User: What is the target?

Advisor: It is a DUF4258 domain-containing protein from Nitrososphaerota, possibly one domain of a longer chain.

User: Where does the nanobody sit? Here are the sequences.

Target: MPVRKIRIILTNHCKARAVERYVTTQDISKIISNPVQTIYDEERQNYKSFGKAEKPPYPEQPYLVAIHNKINTSVRVITVMWTDKGGLKIIGFNKI

Starting nanobody: EVQLVESGGGLVQAGGSLRLSCVASGINIKDHFIAWYRQPPGNERDWVATIGGDKTVYADSVKGRFTVSRDNAKNTLYLQMNSLEPEDTATYYCWDGFERIWGQGTLVTVSS

Folding the sequences together gives this model.
């Protein structure tokens, strides 16, 4: 479901991963609309964004990471994953 | 079944060194994000370090003193702890971020 100012498109891959990983569309909308940090991966030519969940399905991994691209005025989310502080640092985030 | 078994804990004097081991079974540690956590007596678990791929990251409190290494042939993760301080006293846990499995822990006590 899109947020008011940002249209969010989930790929079929992302939809499958969200089901497997207990990620709601509201979880995705929050981190795309108001991420703690977004970084660009030059090698894979995509963006990575993260945010902290209020009710994470895995308490030890309270951070949701989304891999996404921009298409015109829309954001296409390719995949999502839960992680912890160490995982965020491995991925390349530094505003934890 | 996935298991992580820590060993190498013990009593050491401040300024000393200790090496912890985490032997994994049921996974290949080279393919996972594996972390060290520690729980000081009466406190919450604190993140210490994580290895994932070719990257290793550390908590600020242990940078320069602790080093993580991996022996893929033995499916074993190591934590080399140098310049130990009494504040490093804790039960140290190995944790797999993909399987979400903890080891049983190994106690490290640093005396002044």
């Amino acid at each position: 479901m899109p947020v008011r100012k940002i249209r969010i498109i989930l790929t079929n891959h992302c939809k499958a991963r969200a089901v497997e990983r207990y990620v709601t569309t509201q979880d995705i909308s929050k981190i795309i609309s108001n991420p703690v940090q977004t970084i660009y991966d030059e090698e894979r030519q995509n963006y990575k964004s993260f945010g902290k969940a209020e009710k994470p399905p895995y308490p030890e991994q309270p951070y949701l990471v989304a891999i996404h691209n921009k298409i015109n005025t829309s954001v296409r989310v390719i995949t999502v994953m839960w992680t912890d502080k160490g995982g965020l640092k491995i991925i390349g985030f530094n505003k934890i | 079944e996935v298991q992580l078994v820590e060993s190498g804990g013990g009593l050491v004097q401040a300024g000393g060194s200790l090496r912890l081991s985490c032997v994994a079974s049921g996974i290949n540690i080279k393919d996972h994000f594996i972390a060290w956590y520690r729980q000081p007596p009466g406190n919450e678990r604190d993140w210490v370090a994580t290895i994932g791929g070719d990257k290793t990251v550390y908590a600020d409190s242990v940078k320069g003193r602790f080093t993580v290494s991996r022996d893929n042939a033995k499916n074993t993760l190591y934590l080399q702890m140098n310049s130990l301080e009494p504040e490093d006293t804790a039960t140290y846990y190995c944790w797999d971020g993909f399987e979400r499995i903890w080891g049983q822990g190994t106690l490290v006590t640093v005396s002044s």

Advisor: It covers the target's Lys85 to Ile90 helical stretch and loop residues Tyr58, Glu60, Gln61 and Asp84. Both chains are numbered sequentially, without antibody numbering. All structures and binding changes here are computed, not measured. Each mutant is built on and compared with the best design so far, and its swaps stay only if it does better.

User: What does F33I+E99T do? The binder's Phe33, in CDR1, rests on the target's Gly87 and Ile90, while Glu99 in CDR3 has no lasting contact.

Advisor: Predicted binding is essentially unchanged, so neither swap stays. Ile33 only grazes Ile90, and Thr99 makes no steady contact. The ring seems dispensable at this stage.

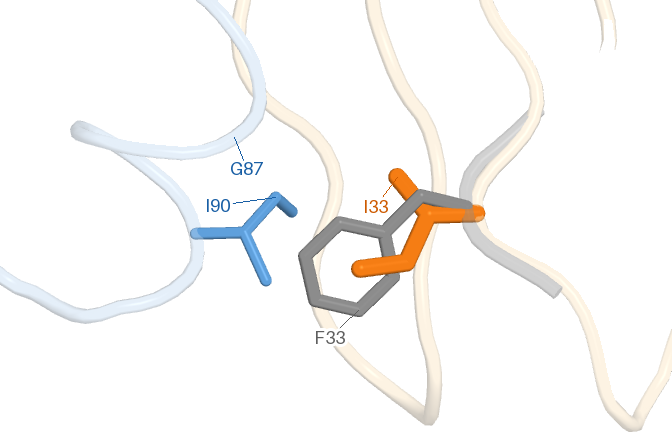
F33I beside the target's Gly87 and Ile90, with the old side chain gray, the new one orange and target residues blue. Each close-up shows one of several predicted models, with close polar atoms joined by dashes; the text goes by what most predictions agree on, which may be fewer bonds.

User: And I51P+R100M? Ile51 in CDR2 brushes the target's Ile90, and Arg100 in CDR3 lies against Tyr58 and hydrogen-bonds to Gln61.

Advisor: The modelled interface deteriorates sharply, leaving no reliable placement. Methionine cannot make arginine's hydrogen bond, and proline may distort CDR2.

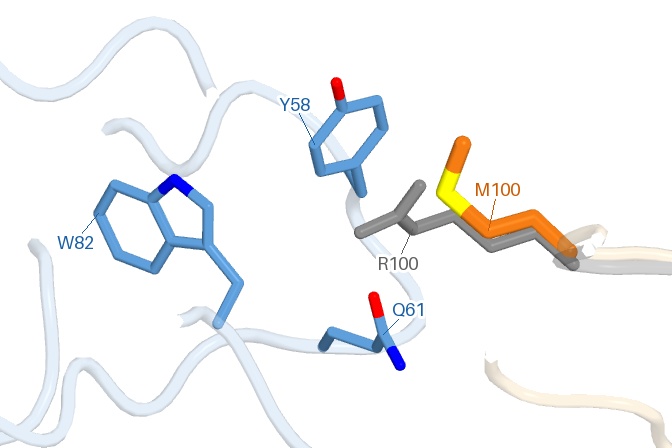
R100M with the target's Tyr58, Gln61 and Trp82.

User: T56D+R100S changes that arginine too, plus CDR2's Thr56, which skims the target's Ile90.

Advisor: This mutant is predicted to bind far more weakly, and its position is uncertain. Serine is probably too short to replace arginine's contacts, while aspartate brings charge near a hydrophobic residue.

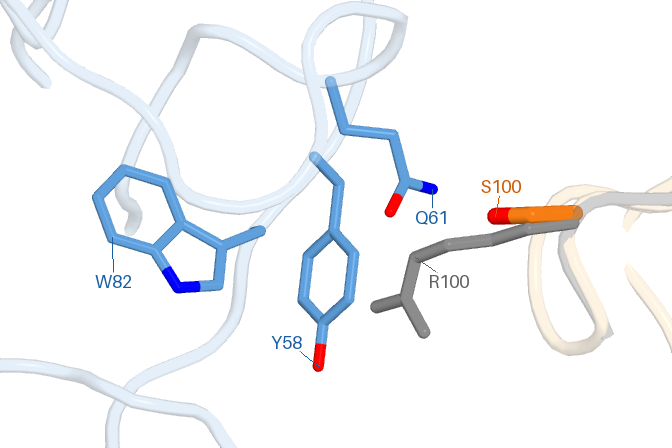
R100S with the target's Tyr58, Gln61 and Trp82.

User: What about F33W+K55F? Phe33 covers the target's Gly87 and Ile90, and CDR2's Lys55 leans on Ile90 and hydrogen-bonds to its backbone.

Advisor: The pair is computed to be highly unfavorable, with no settled arrangement. Two larger side chains may crowd the helix.

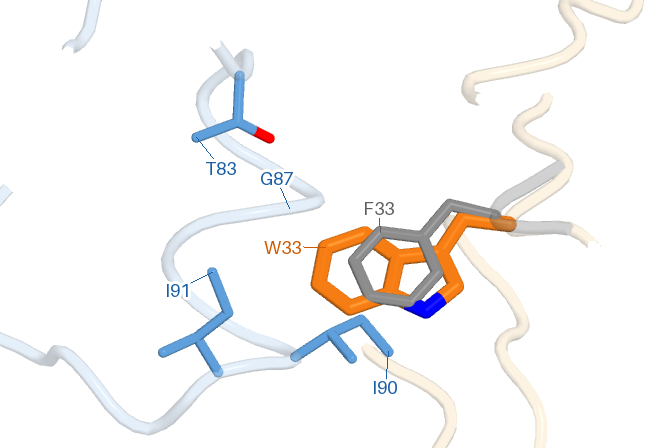
F33W with the target's Thr83, Gly87, Ile90 and Ile91.

User: How does F33Y+T50D+G52F+G97Y fare? Besides Phe33, Thr50 meets the target's Gly86 and Ile90, Gly52 grazes Ile90, and Gly97's backbone hydrogen-bonds to Gln61.

Advisor: It is predicted to weaken binding greatly, and no dependable complex emerges. Burying aspartate against the helix could be costly, but four swaps obscure the cause.

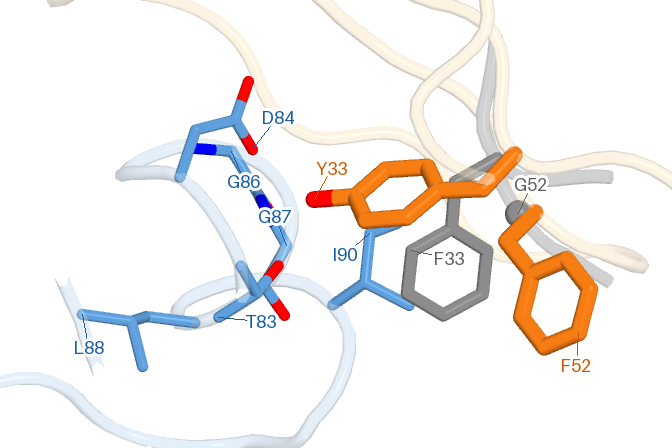
F33Y and G52F with target residues including Gly86, Gly87 and Ile90.

User: And I51L+V57Q? Ile51 just reaches the target's Ile90, and Val57, also in CDR2, nestles against Lys89 and Ile90.

Advisor: The modelled interface deteriorates badly, and the docking becomes uncertain. A longer, polar glutamine may fit poorly in valine's snug spot.

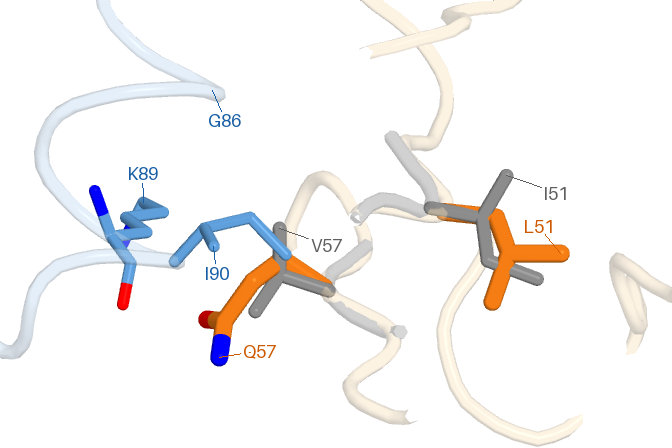
V57Q and I51L with the target's Gly86, Lys89 and Ile90.

User: G52K+G97D replaces the glycine near the target's Ile90 and the one bonded to Gln61. What happens?

Advisor: It is predicted to diminish binding severely, with no trustworthy structure. Aspartate might be repelled by the target's acidic Glu60 or Asp84, and lysine may suit Ile90 poorly.

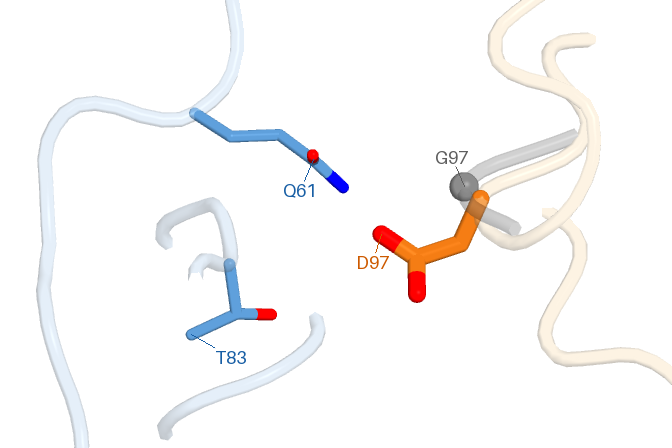
G97D with the target's Gln61 and Thr83.

User: What of I51L+G52Y+V57A+G97N? The first three old residues touch the target's Ile90, Val57 also meets Lys89, and Gly97 bonds to Gln61.

Advisor: The modelled interface improves, making this the best design so far. Tyr52 lies against Ile90, Ala57 keeps valine's partners, and Leu51 and Asn97 have no steady contact. The binder's framework Tyr37 gains hydrogen bonds to Gln61 and Glu60's backbone. Meanwhile Thr50 leaves Gly86, Lys55 loses its hydrogen bond, and Arg100 stops packing against Gln61, though their hydrogen bond remains. Better cover of Ile90 may help, but no swap is isolated. Leu51 is evidently tolerable, casting suspicion on the earlier Gln57.

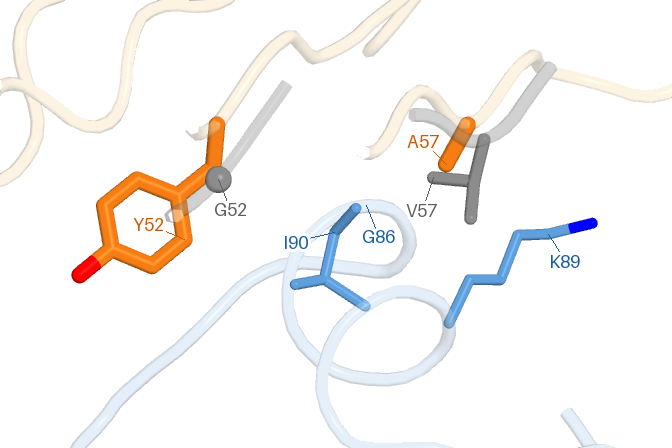
V57A and G52Y with the target's Gly86, Lys89 and Ile90.

User: How about K30E+A57V? CDR1's Lys30 has no regular partner, and Ala57 sits against the target's Lys89 and Ile90.

Advisor: Binding is predicted to weaken drastically, with no clear placement. The contacts don't explain this, since the starting design accommodates valine. Either the altered CDR2 leaves less room or the charge reversal acts indirectly.

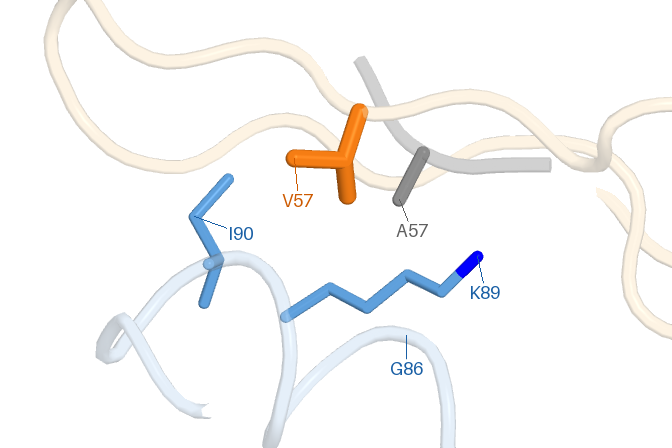
A57V with the target's Gly86, Lys89 and Ile90.

User: And K55L+R100Y? Lys55 rests on the target's Ile90, while Arg100 touches Tyr58 and bonds to Gln61.

Advisor: This mutant is predicted to bind more tightly and becomes the best design so far. Leu55 stays on Ile90. Tyr100 fits against Arg21, Tyr58 and Trp82, and hydrogen-bonds to Trp82's backbone, as Asn97 now does too. Phe33 also reaches Ile91, and Thr50 gains contact with Ile90. Tyrosine plausibly suits this patch by offering both an aromatic face and a hydroxyl, though the swaps come together.

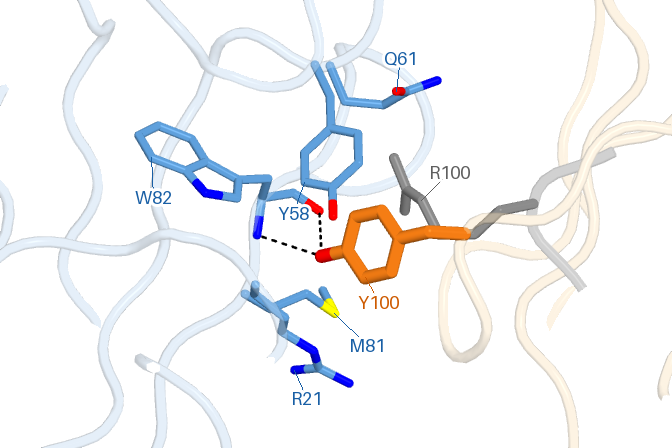
R100Y with the target's Arg21, Tyr58, Gln61, Met81 and Trp82.

User: What does F33I+L55W+A57P+N97R do? The first three old residues share the target's Ile90, and Asn97 hydrogen-bonds to Thr83 and Trp82's backbone.

Advisor: The set is computed to be strongly unfavorable, and the binder's position is unresolved. Ile33 is tolerated earlier, so added bulk at 55 or 97, or proline's rigidity, seems likelier to be responsible.

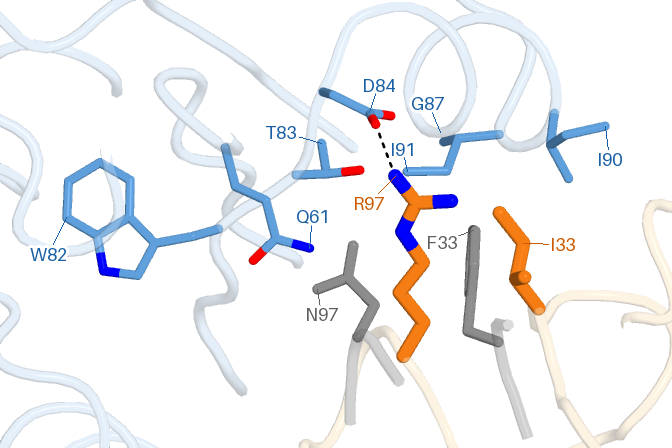
N97R and F33I with target residues including Trp82, Thr83, Gly87 and Ile90.

User: Consider L51P+Y100E. Leu51 has no steady contact, and Tyr100 lies among the target's Arg21, Tyr58 and Trp82.

Advisor: The modelled interface deteriorates greatly, with no credible docking. Glutamate gives up the ring's packing, and proline may disturb the fold.

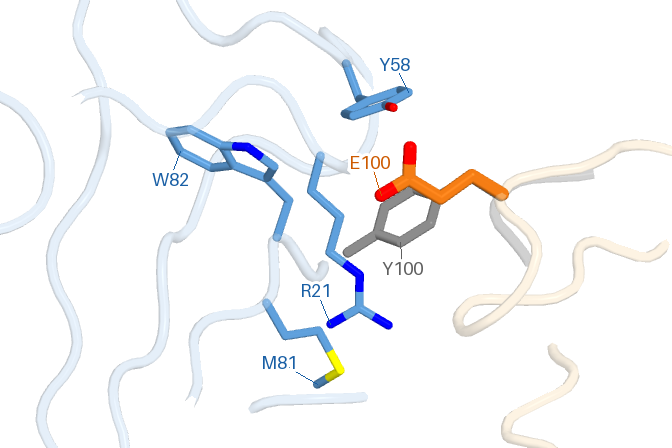
Y100E with the target's Arg21, Tyr58, Met81 and Trp82.

User: And N97W+Y100E, changing both binder residues that bond to the target's Trp82 backbone?

Advisor: Much weaker binding is predicted, without a well-defined complex. Both hydrogen bonds are probably lost, and nearby Arg21 apparently isn't enough to make glutamate useful here.

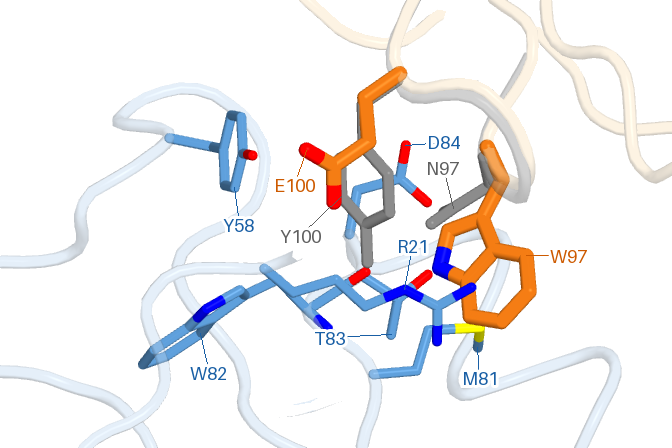
N97W and Y100E with target residues including Arg21, Tyr58, Trp82 and Thr83.

User: What about F33M+A57Y+F98Y+Y100H? Phe33 and Ala57 face the target's helix, Tyr100 meets Trp82, and CDR3's Phe98 touches Met81 and bonds to Arg21 through its backbone.

Advisor: These swaps are predicted to diminish binding heavily, leaving the arrangement in doubt. Tyrosine may be too big for position 57, and histidine too short for 100.

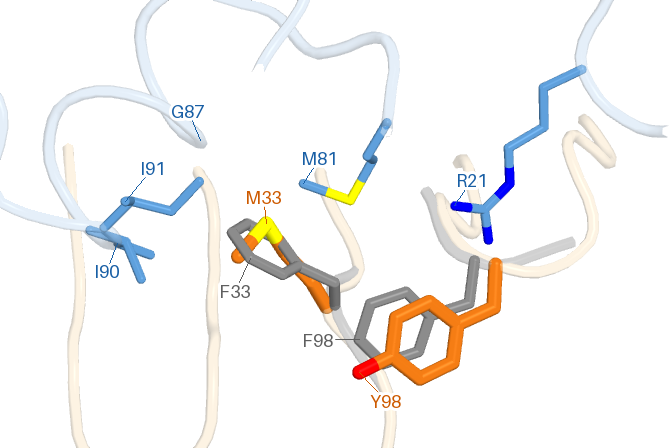
F33M and F98Y with the target's Arg21, Met81, Gly87, Ile90 and Ile91.

User: How does L55W+F98S turn out? Leu55 contacts the target's Ile90, and Phe98 contacts Arg21 and Met81.

Advisor: It is computed to be very unfavorable, with no reliable structure. Every mutant with an aromatic at 55 has fared poorly, suggesting crowding, though serine also offers little to replace Phe98's contacts.

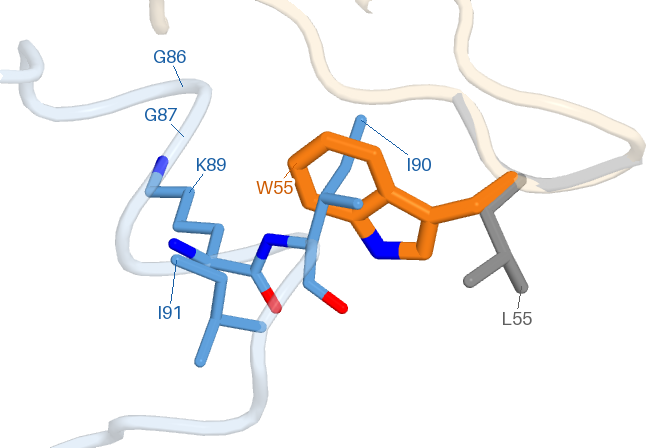
L55W with target residues including Lys89, Ile90 and Ile91.

User: And L55E+T56E+N97Q+Y100R? Leu55 and Thr56 border the target's Ile90, while Asn97 and Tyr100 hold Trp82's backbone.

Advisor: The modelled interface deteriorates steeply, and the placement is unclear. Acids beside Ile90 and disrupted CDR3 hydrogen bonds could both contribute.

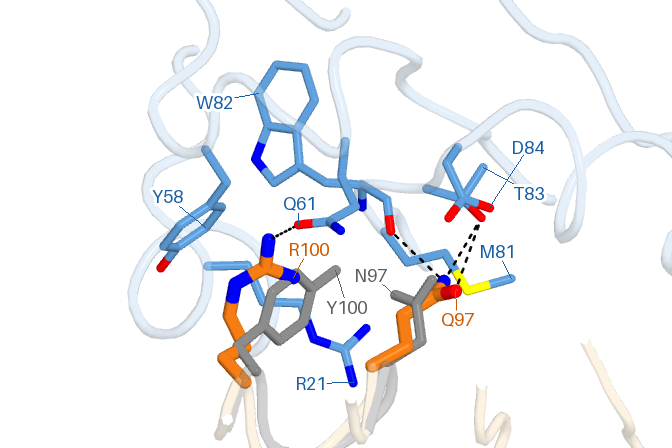
N97Q and Y100R with target residues including Arg21, Tyr58, Trp82 and Thr83.

User: What happens with F33G+T56I? Phe33 spans the target's Gly87, Ile90 and Ile91, and Thr56 brushes Ile90.

Advisor: The mutant is predicted to bind much more weakly, with no dependable docking. Unlike isoleucine at 33, glycine leaves no side chain, probably opening a gap over the helix.

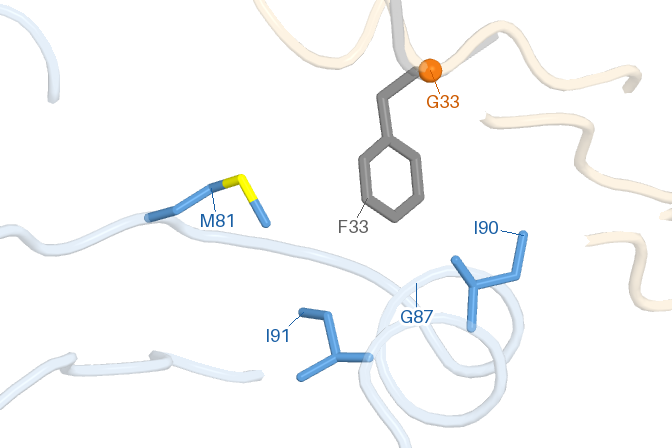
F33G with the target's Met81, Gly87, Ile90 and Ile91.

User: And L55K+F98E? Leu55 lies on the target's Ile90, and Phe98 touches Met81, with its backbone bonded to Arg21.

Advisor: The pair is predicted to boost binding, and both swaps stay. The restored Lys55 still rests on Ile90, while Glu98 forms a salt bridge with Arg21. That charge pairing is the likely gain, although it isn't tested alone.

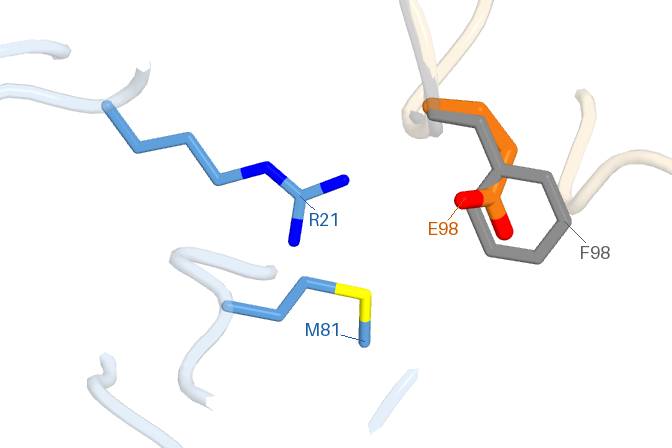
F98E with the target's Arg21 and Met81.

User: Which design is best overall?

Advisor: That one, carrying I51L+G52Y+V57A+G97N+F98E+R100Y relative to the start. It is predicted to bind far more tightly, with a confidently modelled interface.

Final nanobody: EVQLVESGGGLVQAGGSLRLSCVASGINIKDHFIAWYRQPPGNERDWVATLYGDKTAYADSVKGRFTVSRDNAKNTLYLQMNSLEPEDTATYYCWDNEEYIWGQGTLVTVSS

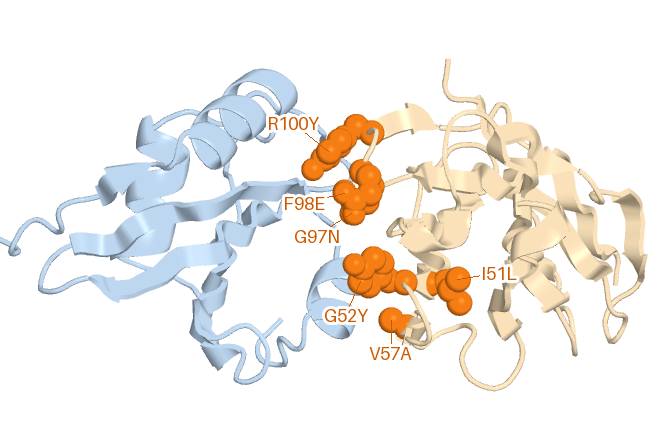
The whole final complex, with the target pale blue, the binder pale orange and side chains that differ from the start as orange spheres.

User: So what does this target want from a binder?

Advisor: The predictions favor nonpolar cover for the helix around the target's Ile90, supplied by the binder's Phe33, Thr50, Tyr52, a small Ala57, and lysine's carbon chain or leucine at 55. In CDR3 they favor Asn97 bonding to Trp82 and Thr83, an acid at 98 facing Arg21, and Tyr100 among Arg21, Tyr58 and Trp82.

The binder's framework contributes too. Tyr37 bonds to the target's Glu60, Gln61 and Asp84, Arg45 pairs with Glu60, and Trp47 covers Lys85 and Gly86, though none of these is varied.

The predictions lean against proline in CDR2, aromatics at 55, large residues at 57 or 97, acids beside Ile90, glycine at 33 and losing Tyr100. Each warning comes from combined swaps, so it remains an inference.